Fitting a minibinder to a bacterial DUF1285 protein

A binder for this site on a bacterial DUF1285 domain-containing protein faces mixed chemistry. Leucines and aromatic rings lie near charged side chains and exposed backbone. Covering a nonpolar group frees it from water, while covering a polar one costs energy unless it gains a partner.

The target sequence is: MEQTRNKQDIPPCEISIDKEGRWFHKGAEIVRRDLIQLFYAHMKRDRQGRYLLYWQEKPCFVEVEDTAFVVKGIDEKDGAFFLHLSDDSTEGLAPETLSVGPDNVPYCRVKNGQFPARFTRAAYYQLAGHIEEEEGRGFFLRMGSKKYLIPLLCKKNRS

The starting minibinder, 83 residues long, is: GPRRRQREIRRQHQELIDEAQQVLAAGDYYIPDNPEYERLARELRRRVREAQRVEEPTEEQLDEARRRLNEAMDPIMELDQSQ

Predicted starting complex, target first:
């Protein structure tokens, strides 16, 4: 059991992340990419799904509108998809984590399943060309010769 | 017009100050017991105060503030990245 059991003892970072993946500190947008990358590198989620930045074992919480990580684009290579993320990193899509929210916004999980990630409109349009509907079975992502069911999820189940 | 241009210069000037304060907030949290950081942060804070005293910056004053603030921020970001 973690020693920080009381949620009221975790101070705010005074940092927020909007649904487009823009970062703000005390209402002023953070535009330095090196600073944003540093913050992402120290980010963790607790068991309740809160976003924390850890500084020498002292966490503070980040206000996140939808997801902290955002998929900015994708590339297809050798029957796999690679995600370009809002922390300027690239990683392979785990297709079994793909889902679609109520507003037709795709989501997946990134960083070895630690974080949910919202797709931008541009990344969604890139993905959409690989989505197929099968009558009576739903929507599937085609990756090479394999197909993966894409469930429709409600907002509260994206943790 | 001249008023629109002056408002844009003021906006960019404030953005530089905000950026410098964001670098200080990260460094104060991330490397709080580092004498090198403490020296660099003291200098950056001095330059932030200098920039803040300019109420209606000209383009030349904005360019100078950008140069001086970036010059003080860059060593901090390099130290921060090495940790």
């Amino acid at each position: 059991m973690e020693q920080t059991r009381n949620k009221q003892d975790i101070p705010p970072c005074e940092i927020s992340i909007d649904k487009e993946g823009r970062w703000f500190h005390k209402g002023a947008e953070i535009v330095r990419r090196d600073l944003i990358q540093l913050f992402y590198a120290h980010m963790k989620r607790d068991r309740q799904g809160r976003y924390l930045l850890y500084w020498q074992e002292k966490p503070c919480f980040v206000e996140v509108e939808d997801t902290a990580f955002v998929v900015k684009g994708i590339d297809e290579k050798d029957g796999a998809f690679f995600l370009h993320l809002s922390d300027d990193s690239t990683e392979g899509l785990a297709p079994e984590t793909l889902s679609v929210g109520p507003d037709n916004v795709p989501y997946c999980r990134v960083k070895n399943g630690q974080f949910p990630a919202r797709f931008t409109r541009a990344a969604y349009y890139q993905l959409a060309g690989h989505i197929e509907e099968e009558e009576g079975r739903g929507f599937f992502l085609r990756m090479g010769s394999k197909k993966y069911l894409i469930p429709l999820l409600c907002k509260k189940n994206r943790s | 017009g001249p008023r629109r241009r002056q408002r844009e210069i003021r906006r960019q000037h404030q953005e530089l100050i905000d950026e410098a304060q964001q670098v200080l907030a990260a460094g104060d949290y991330y490397i709080p017991d580092n004498p090198e950081y403490e020296r660099l942060a003291r200098e950056l804070r001095r330059r932030v105060r200098e920039a803040q005293r300019v109420e209606e910056p000209t383009e030349e004053q904005l360019d100078e503030a950008r140069r001086r603030l970036n010059e003080a921020m860059d060593p901090i970001m390099e130290l921060d990245q090495s940790q």

Every complex here is a computed model, and every binding outcome is a prediction drawn from such models, not a measurement.

At the start, helix 1 of the binder sets Glu19 against target Arg32, Gln22 against target His25 and Ile30, and Tyr29 and Tyr30 against target Trp55. Helix 3 sets Met77 against target Asp34 and Leu35, and Asp80 against target Leu38. Each round mutates the working design, the best so far, and is compared with it. Residues belong to the binder unless marked as the target's.

Q: Does predicted binding get worse or better with Glu19→Asp?

A: Worse, most likely. Glu19 forms a salt bridge with target Arg32, and aspartate offers the same charge on a shorter arm. Reduced reach may matter, but the variant cannot be placed reliably, so its contacts are unknown.

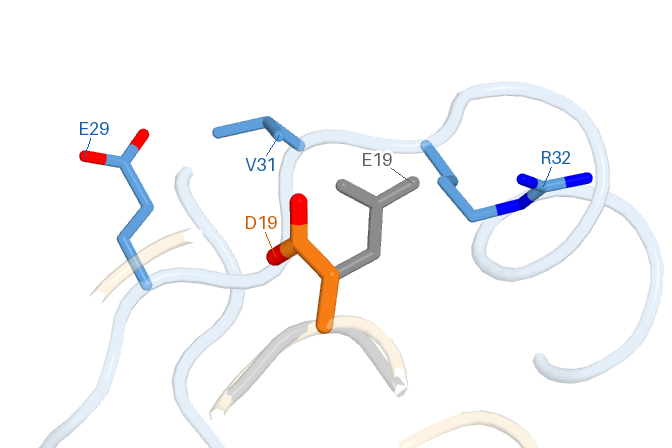
Glu19→Asp overlaid on the earlier pose near target Val31 and Arg32, with the old side chain gray, the new one orange and target residues blue. Here and below, any dashes link polar atoms that lie close in one sampled model; some don't hold up in repeat predictions, and the text doesn't count them.

Q: What do Glu19→Asp, Gln22→Tyr and Asn70→Ser do to the interaction?

A: They are predicted to loosen it. Besides shortening residue 19, they replace Gln22, which hydrogen-bonds to the backbone of target Ala28, and Asn70 in helix 3, which grazes target Arg32. No dependable pose emerges, and the loss cannot be assigned to one mutation.

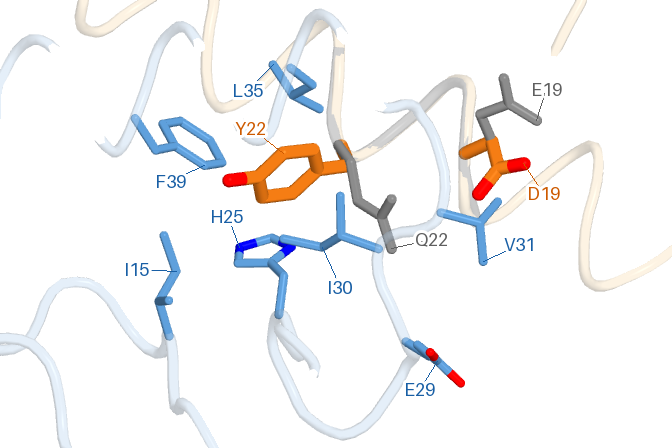
Gln22→Tyr and Glu19→Asp overlaid on the earlier pose near target His25, Ile30 and Val31.

Q: How does predicted affinity change with Glu19→Leu, Gln22→Arg and Tyr30→Phe?

A: It falls. Leucine cannot form a salt bridge with target Arg32, arginine brings charge to a position beside target Ile30, and phenylalanine lacks tyrosine's hydroxyl. Any of these could contribute, but the binder's placement is too uncertain to tell.

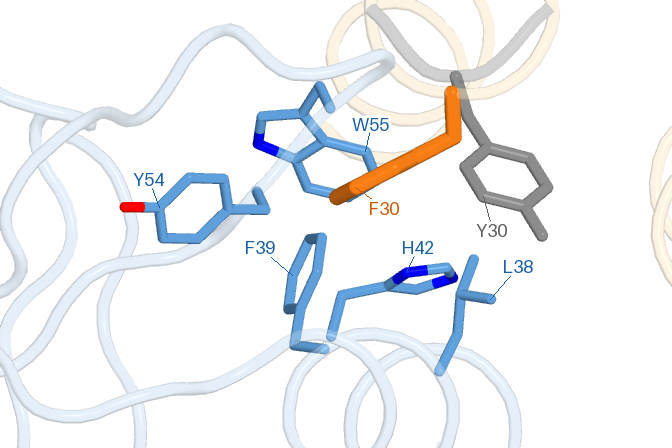
Tyr30→Phe overlaid on the earlier pose near target His42, Tyr54 and Trp55.

Q: Is binding expected to get worse or better with Gln22→Asn?

A: Worse, most likely. Asparagine keeps the amide but loses a carbon, so it may fall short of target His25, Ile30 and the Ala28 backbone. Without a trustworthy pose, that remains an inference.

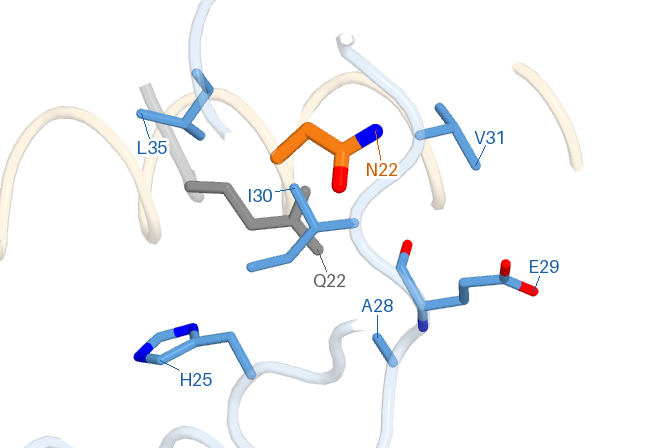
Gln22→Asn beside target His25, Ala28 and Ile30.

Q: What do Met77→Ile and Ser82→Asn do to the interaction?

A: They loosen it, the models suggest. Flexible Met77 lies against target Asp34 and Leu35, while Ser82, farther along helix 3, has no lasting partner. A branched side chain may fit poorly in this version of the binder, but the new arrangement is unresolved and neither mutation is isolated.

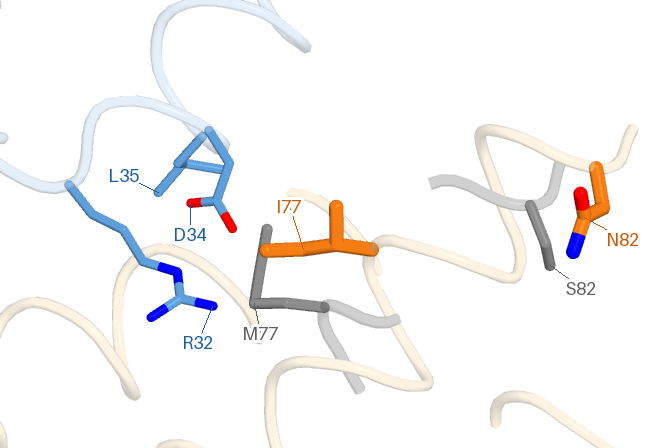
Met77→Ile and Ser82→Asn with target Arg32, Asp34 and Leu35.

Q: How does predicted affinity respond to Glu19→Lys and Asp80→His?

A: It falls. Lysine puts a positive charge where glutamate pairs with target Arg32, and histidine changes the neighbor of target Leu38. Repulsion is plausible, though there is no reliable pose to support it. The starting sequence remains the working design.

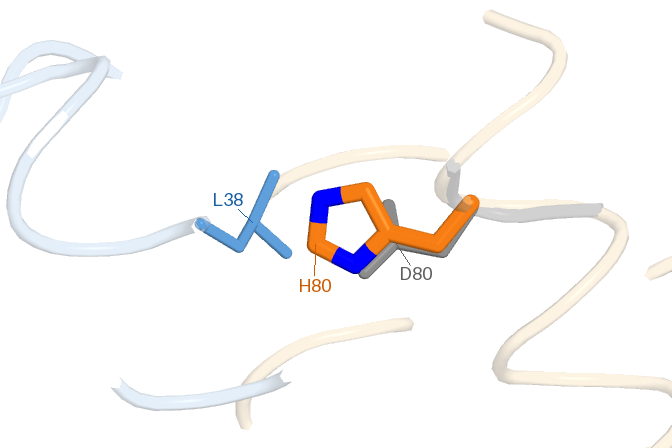
Asp80→His overlaid on the earlier pose beside target Leu38.

Q: Does predicted binding get worse or better with Gln22→Ile?

A: Far better, most likely. Isoleucine gives up the hydrogen bond to target Ala28, keeps contact with target His25 and Ile30, and adds target Leu35, Phe39 and Trp55. This largely nonpolar pocket appears to suit a branched hydrocarbon more than an amide. The binder shifts, taking Ala26 off target Phe39, while Asp18 gains a hydrogen bond to target His25 and Glu19 gains one to the backbone of target Val31. Ile22 is carried forward.

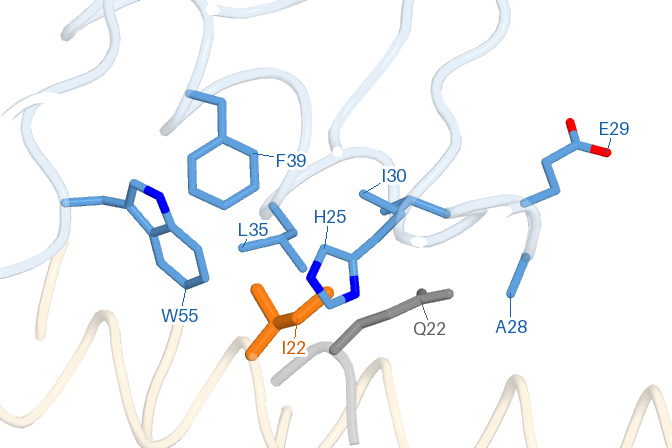
Gln22→Ile among target His25, Ile30, Leu35, Phe39 and Trp55.

Q: What does Asp80→Leu do to the interaction?

A: It is predicted to tighten it. Both side chains rest on target Leu38, so the partner is unchanged. Leucine probably offers it a nonpolar surface without the cost of stripping water from a carboxylate. Leu80 joins the working design.

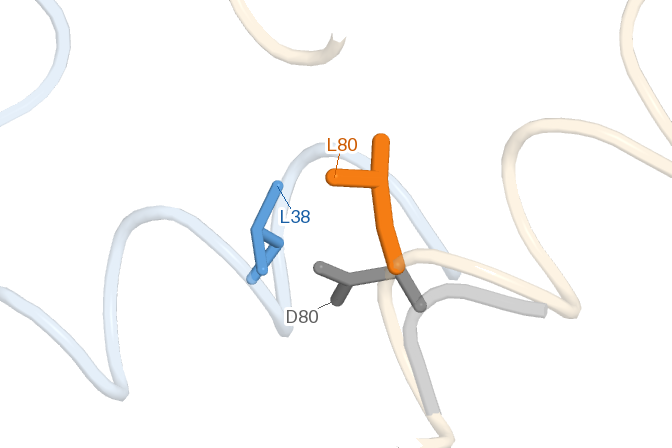
Asp80→Leu beside target Leu38.

Q: How does predicted affinity change with Tyr30→Phe?

A: It falls sharply. Tyr30 lies against target His42 and Trp55 and now hydrogen-bonds to the backbone of target Tyr54. Phenylalanine keeps only target Trp55, the binder shifts, and Asp18 loses its bond to target His25. The hydroxyl seems to anchor the working design's present pose, and Tyr30 stays.

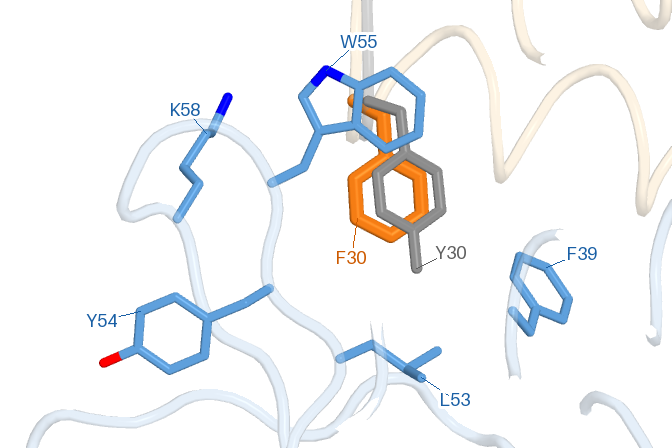
Tyr30→Phe near target Tyr54, Trp55 and Lys58, with the old binder overlaid on the new pose.

Q: Is binding expected to get worse or better with Tyr30→Met?

A: Far worse, most likely. Methionine touches target Trp55 and its backbone hydrogen-bonds to target Gln56, but the links to target His42 and Tyr54 disappear. Ile22 and Ala25 also leave target Trp55. A flexible chain seems a poor substitute for a ring here.

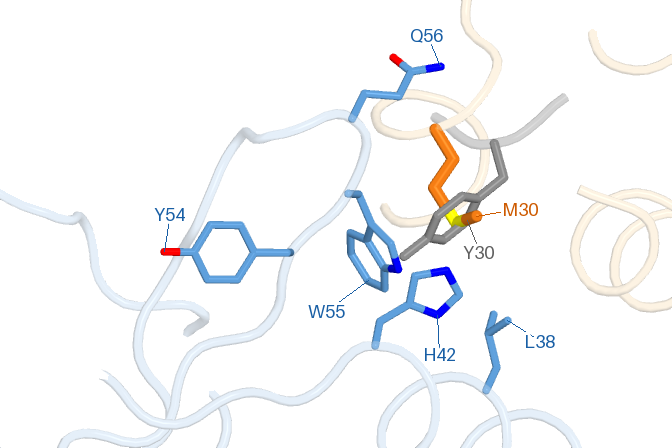
Tyr30→Met with target His42, Tyr54, Trp55 and Gln56.

Q: What does Met73→Ile do to the interaction?

A: It is predicted to loosen it greatly. Both residues sit against target Arg32 from helix 3, so the local contact does not explain the loss. The cost may lie elsewhere: Glu15 leaves target Ala28, Asp18 loses its bond to target His25, and Ile22 leaves target Trp55.

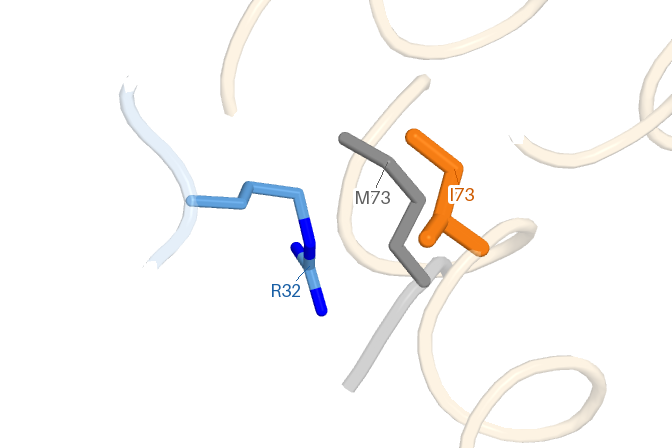
Met73→Ile beside target Arg32.

Q: How does predicted affinity respond to Asn70→His, Asp74→Gly and Leu80→Met?

A: It drops steeply. His70 preserves a hydrogen bond to target Arg32, but glycine removes Asp74's salt bridge to that arginine, along with its close approach to the like charge of target Asp34. The pose shifts, and residue 80 moves from target Leu38 to target Trp55. The lost bridge and glycine's tendency to destabilize helices are both suspects, though neither is isolated. The working design still carries just Ile22 and Leu80 as mutations.

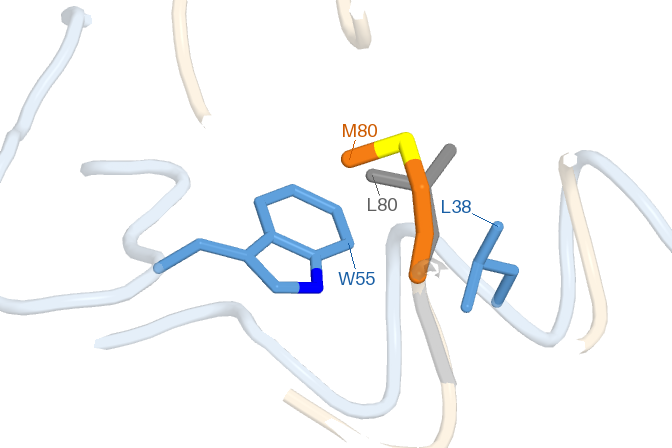
Leu80→Met near target Leu38 and Trp55, with the old binder overlaid on the new pose.

Q: Does predicted binding get worse or better with Tyr30→Phe, Met73→Ile and Met77→Ile together?

A: Better, most likely, although the first two each do far worse alone. The binder shifts, and Phe30 trades target His42 and the hydroxyl's hydrogen bond for a broad seat on target Leu53, Tyr54, Trp55, Lys58 and Cys60. Ile73 only brushes target Arg32, while Ile77 moves onto it from target Asp34, Leu35 and Leu38. Val23 meets target Leu35, and Ala26 regains target Phe39. The combination apparently permits a pose in which ring packing makes up for the missing hydroxyl. All three are carried forward, and the credit belongs to the set.

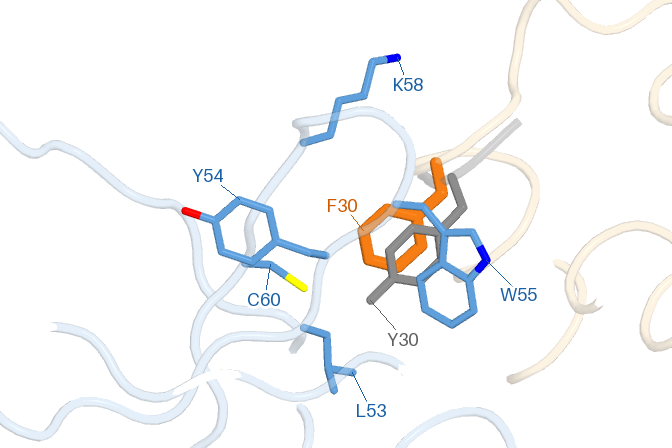
Tyr30→Phe among target Leu53, Tyr54, Trp55, Lys58 and Cys60, with the old binder overlaid on the new pose.

Q: What does Asp74→Glu do to the interaction?

A: Nothing notable; the modelled interaction holds. The salt bridge to target Arg32 dwindles to a glancing contact, but the acid also stops crowding target Asp34. Lost attraction and relieved repulsion may cancel. Asp74 stays.

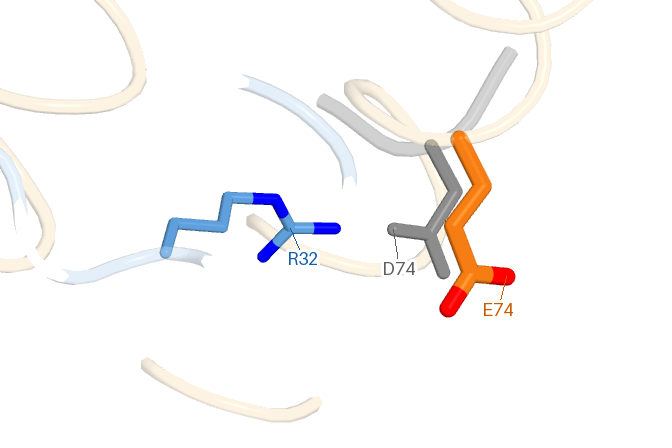
Asp74→Glu beside target Arg32.

Q: How does predicted affinity change with Ala26→Leu, Ile77→Val and Leu80→Glu?

A: It falls a long way. Leu26 still meets target Phe39, but Ile22 loses both that ring and target Leu35. Val77 swaps target Arg32 for target Asp34. Glu80 stays on target Leu38 but loses the packing and backbone hydrogen bond that Leu80 now has with target Trp55. Crowding at 26 and charge at 80 are plausible causes that this round cannot separate.

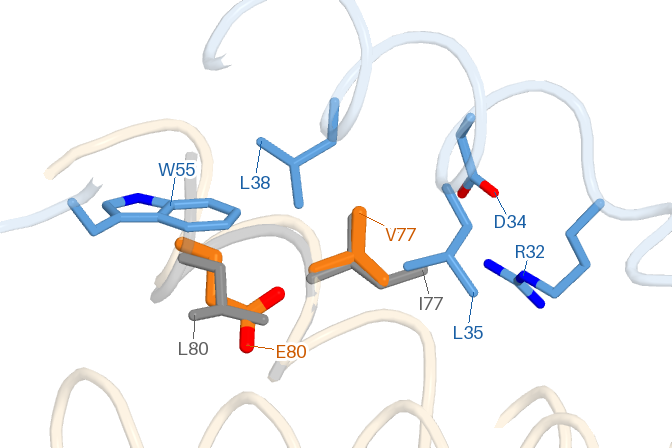
Leu80→Glu and Ile77→Val with target Arg32, Asp34, Leu38 and Trp55.

Q: Is binding expected to get worse or better with Tyr29→Phe?

A: Worse, most likely. Either ring lies against target Pro11, Lys58, Pro59 and Cys60, but only tyrosine hydrogen-bonds to the backbone of target Pro59. Losing that bond is the simplest explanation, and Tyr29 stays.

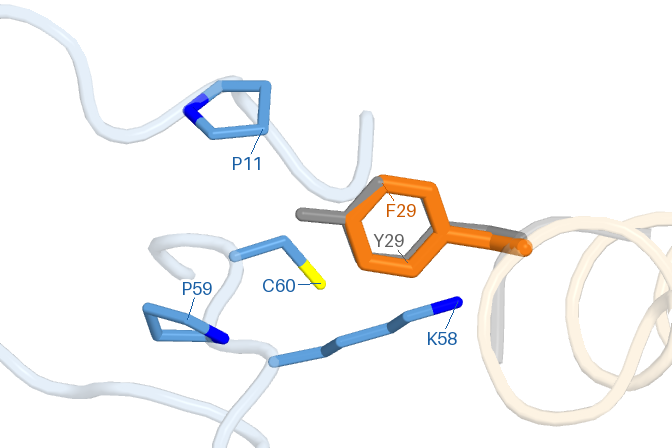
Tyr29→Phe among target Pro11, Lys58, Pro59 and Cys60.

Q: What do Glu19→Thr and Gln81→Ala do to the interaction?

A: They are predicted to tighten it. Thr19 rests on target Arg32 as Glu19 does, and in this pose the glutamate has no salt bridge to lose. Shortening residue 81 in helix 3 nearly removes its contact with target Leu38, while Ile77 moves from target Arg32 to target Leu35. Trimming two long polar side chains may ease packing, but their separate effects are unknown. Both are kept.

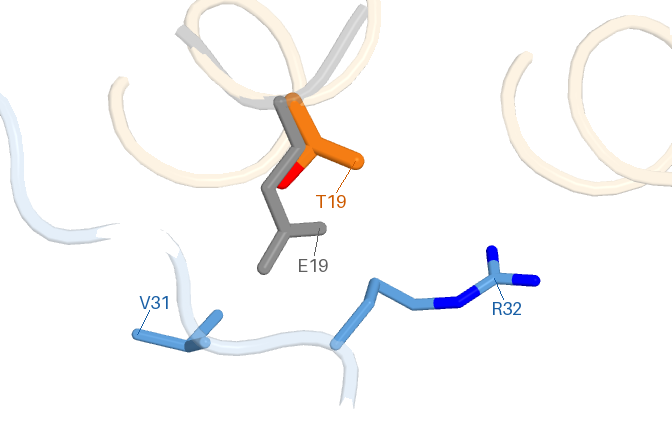
Glu19→Thr beside target Val31 and Arg32.

That working design is the best overall, with far better predicted binding than the start. It carries Glu19→Thr, Gln22→Ile, Tyr30→Phe, Met73→Ile, Met77→Ile, Asp80→Leu and Gln81→Ala.

Its sequence is: GPRRRQREIRRQHQELIDTAQIVLAAGDYFIPDNPEYERLARELRRRVREAQRVEEPTEEQLDEARRRLNEAIDPIIELLASQ

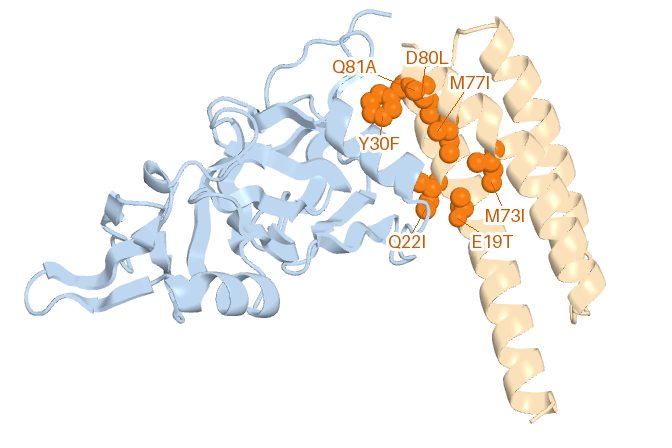
The final complex, with the target pale blue, the binder pale orange and side chains that differ from the start as orange spheres.

The predictions favor nonpolar anchors on both contacting helices. Isoleucine at 22 sits among target His25, Ile30, Leu35 and Phe39, supported by Val23 and a small Ala26. Leucine at 80 serves the patch around target Leu38 and Trp55. Position 29 does better with tyrosine, whose hydroxyl reaches the target backbone. Position 30 wants a ring matched to the pose: tyrosine alongside Met73 and Met77, or phenylalanine when both become isoleucine. Around target Arg32, the best design keeps polar Asn70 and acidic Asp74, and takes Thr19 in company with Ala81.

The predictions argue against an amide at 22, aspartate at 80 and methionine at 30. On the weaker evidence of combined mutations, they also discourage positive charge at 19, bulk at 26 and glycine at 74. Because the pose can shift, each side chain is best judged together with the rest of the interface.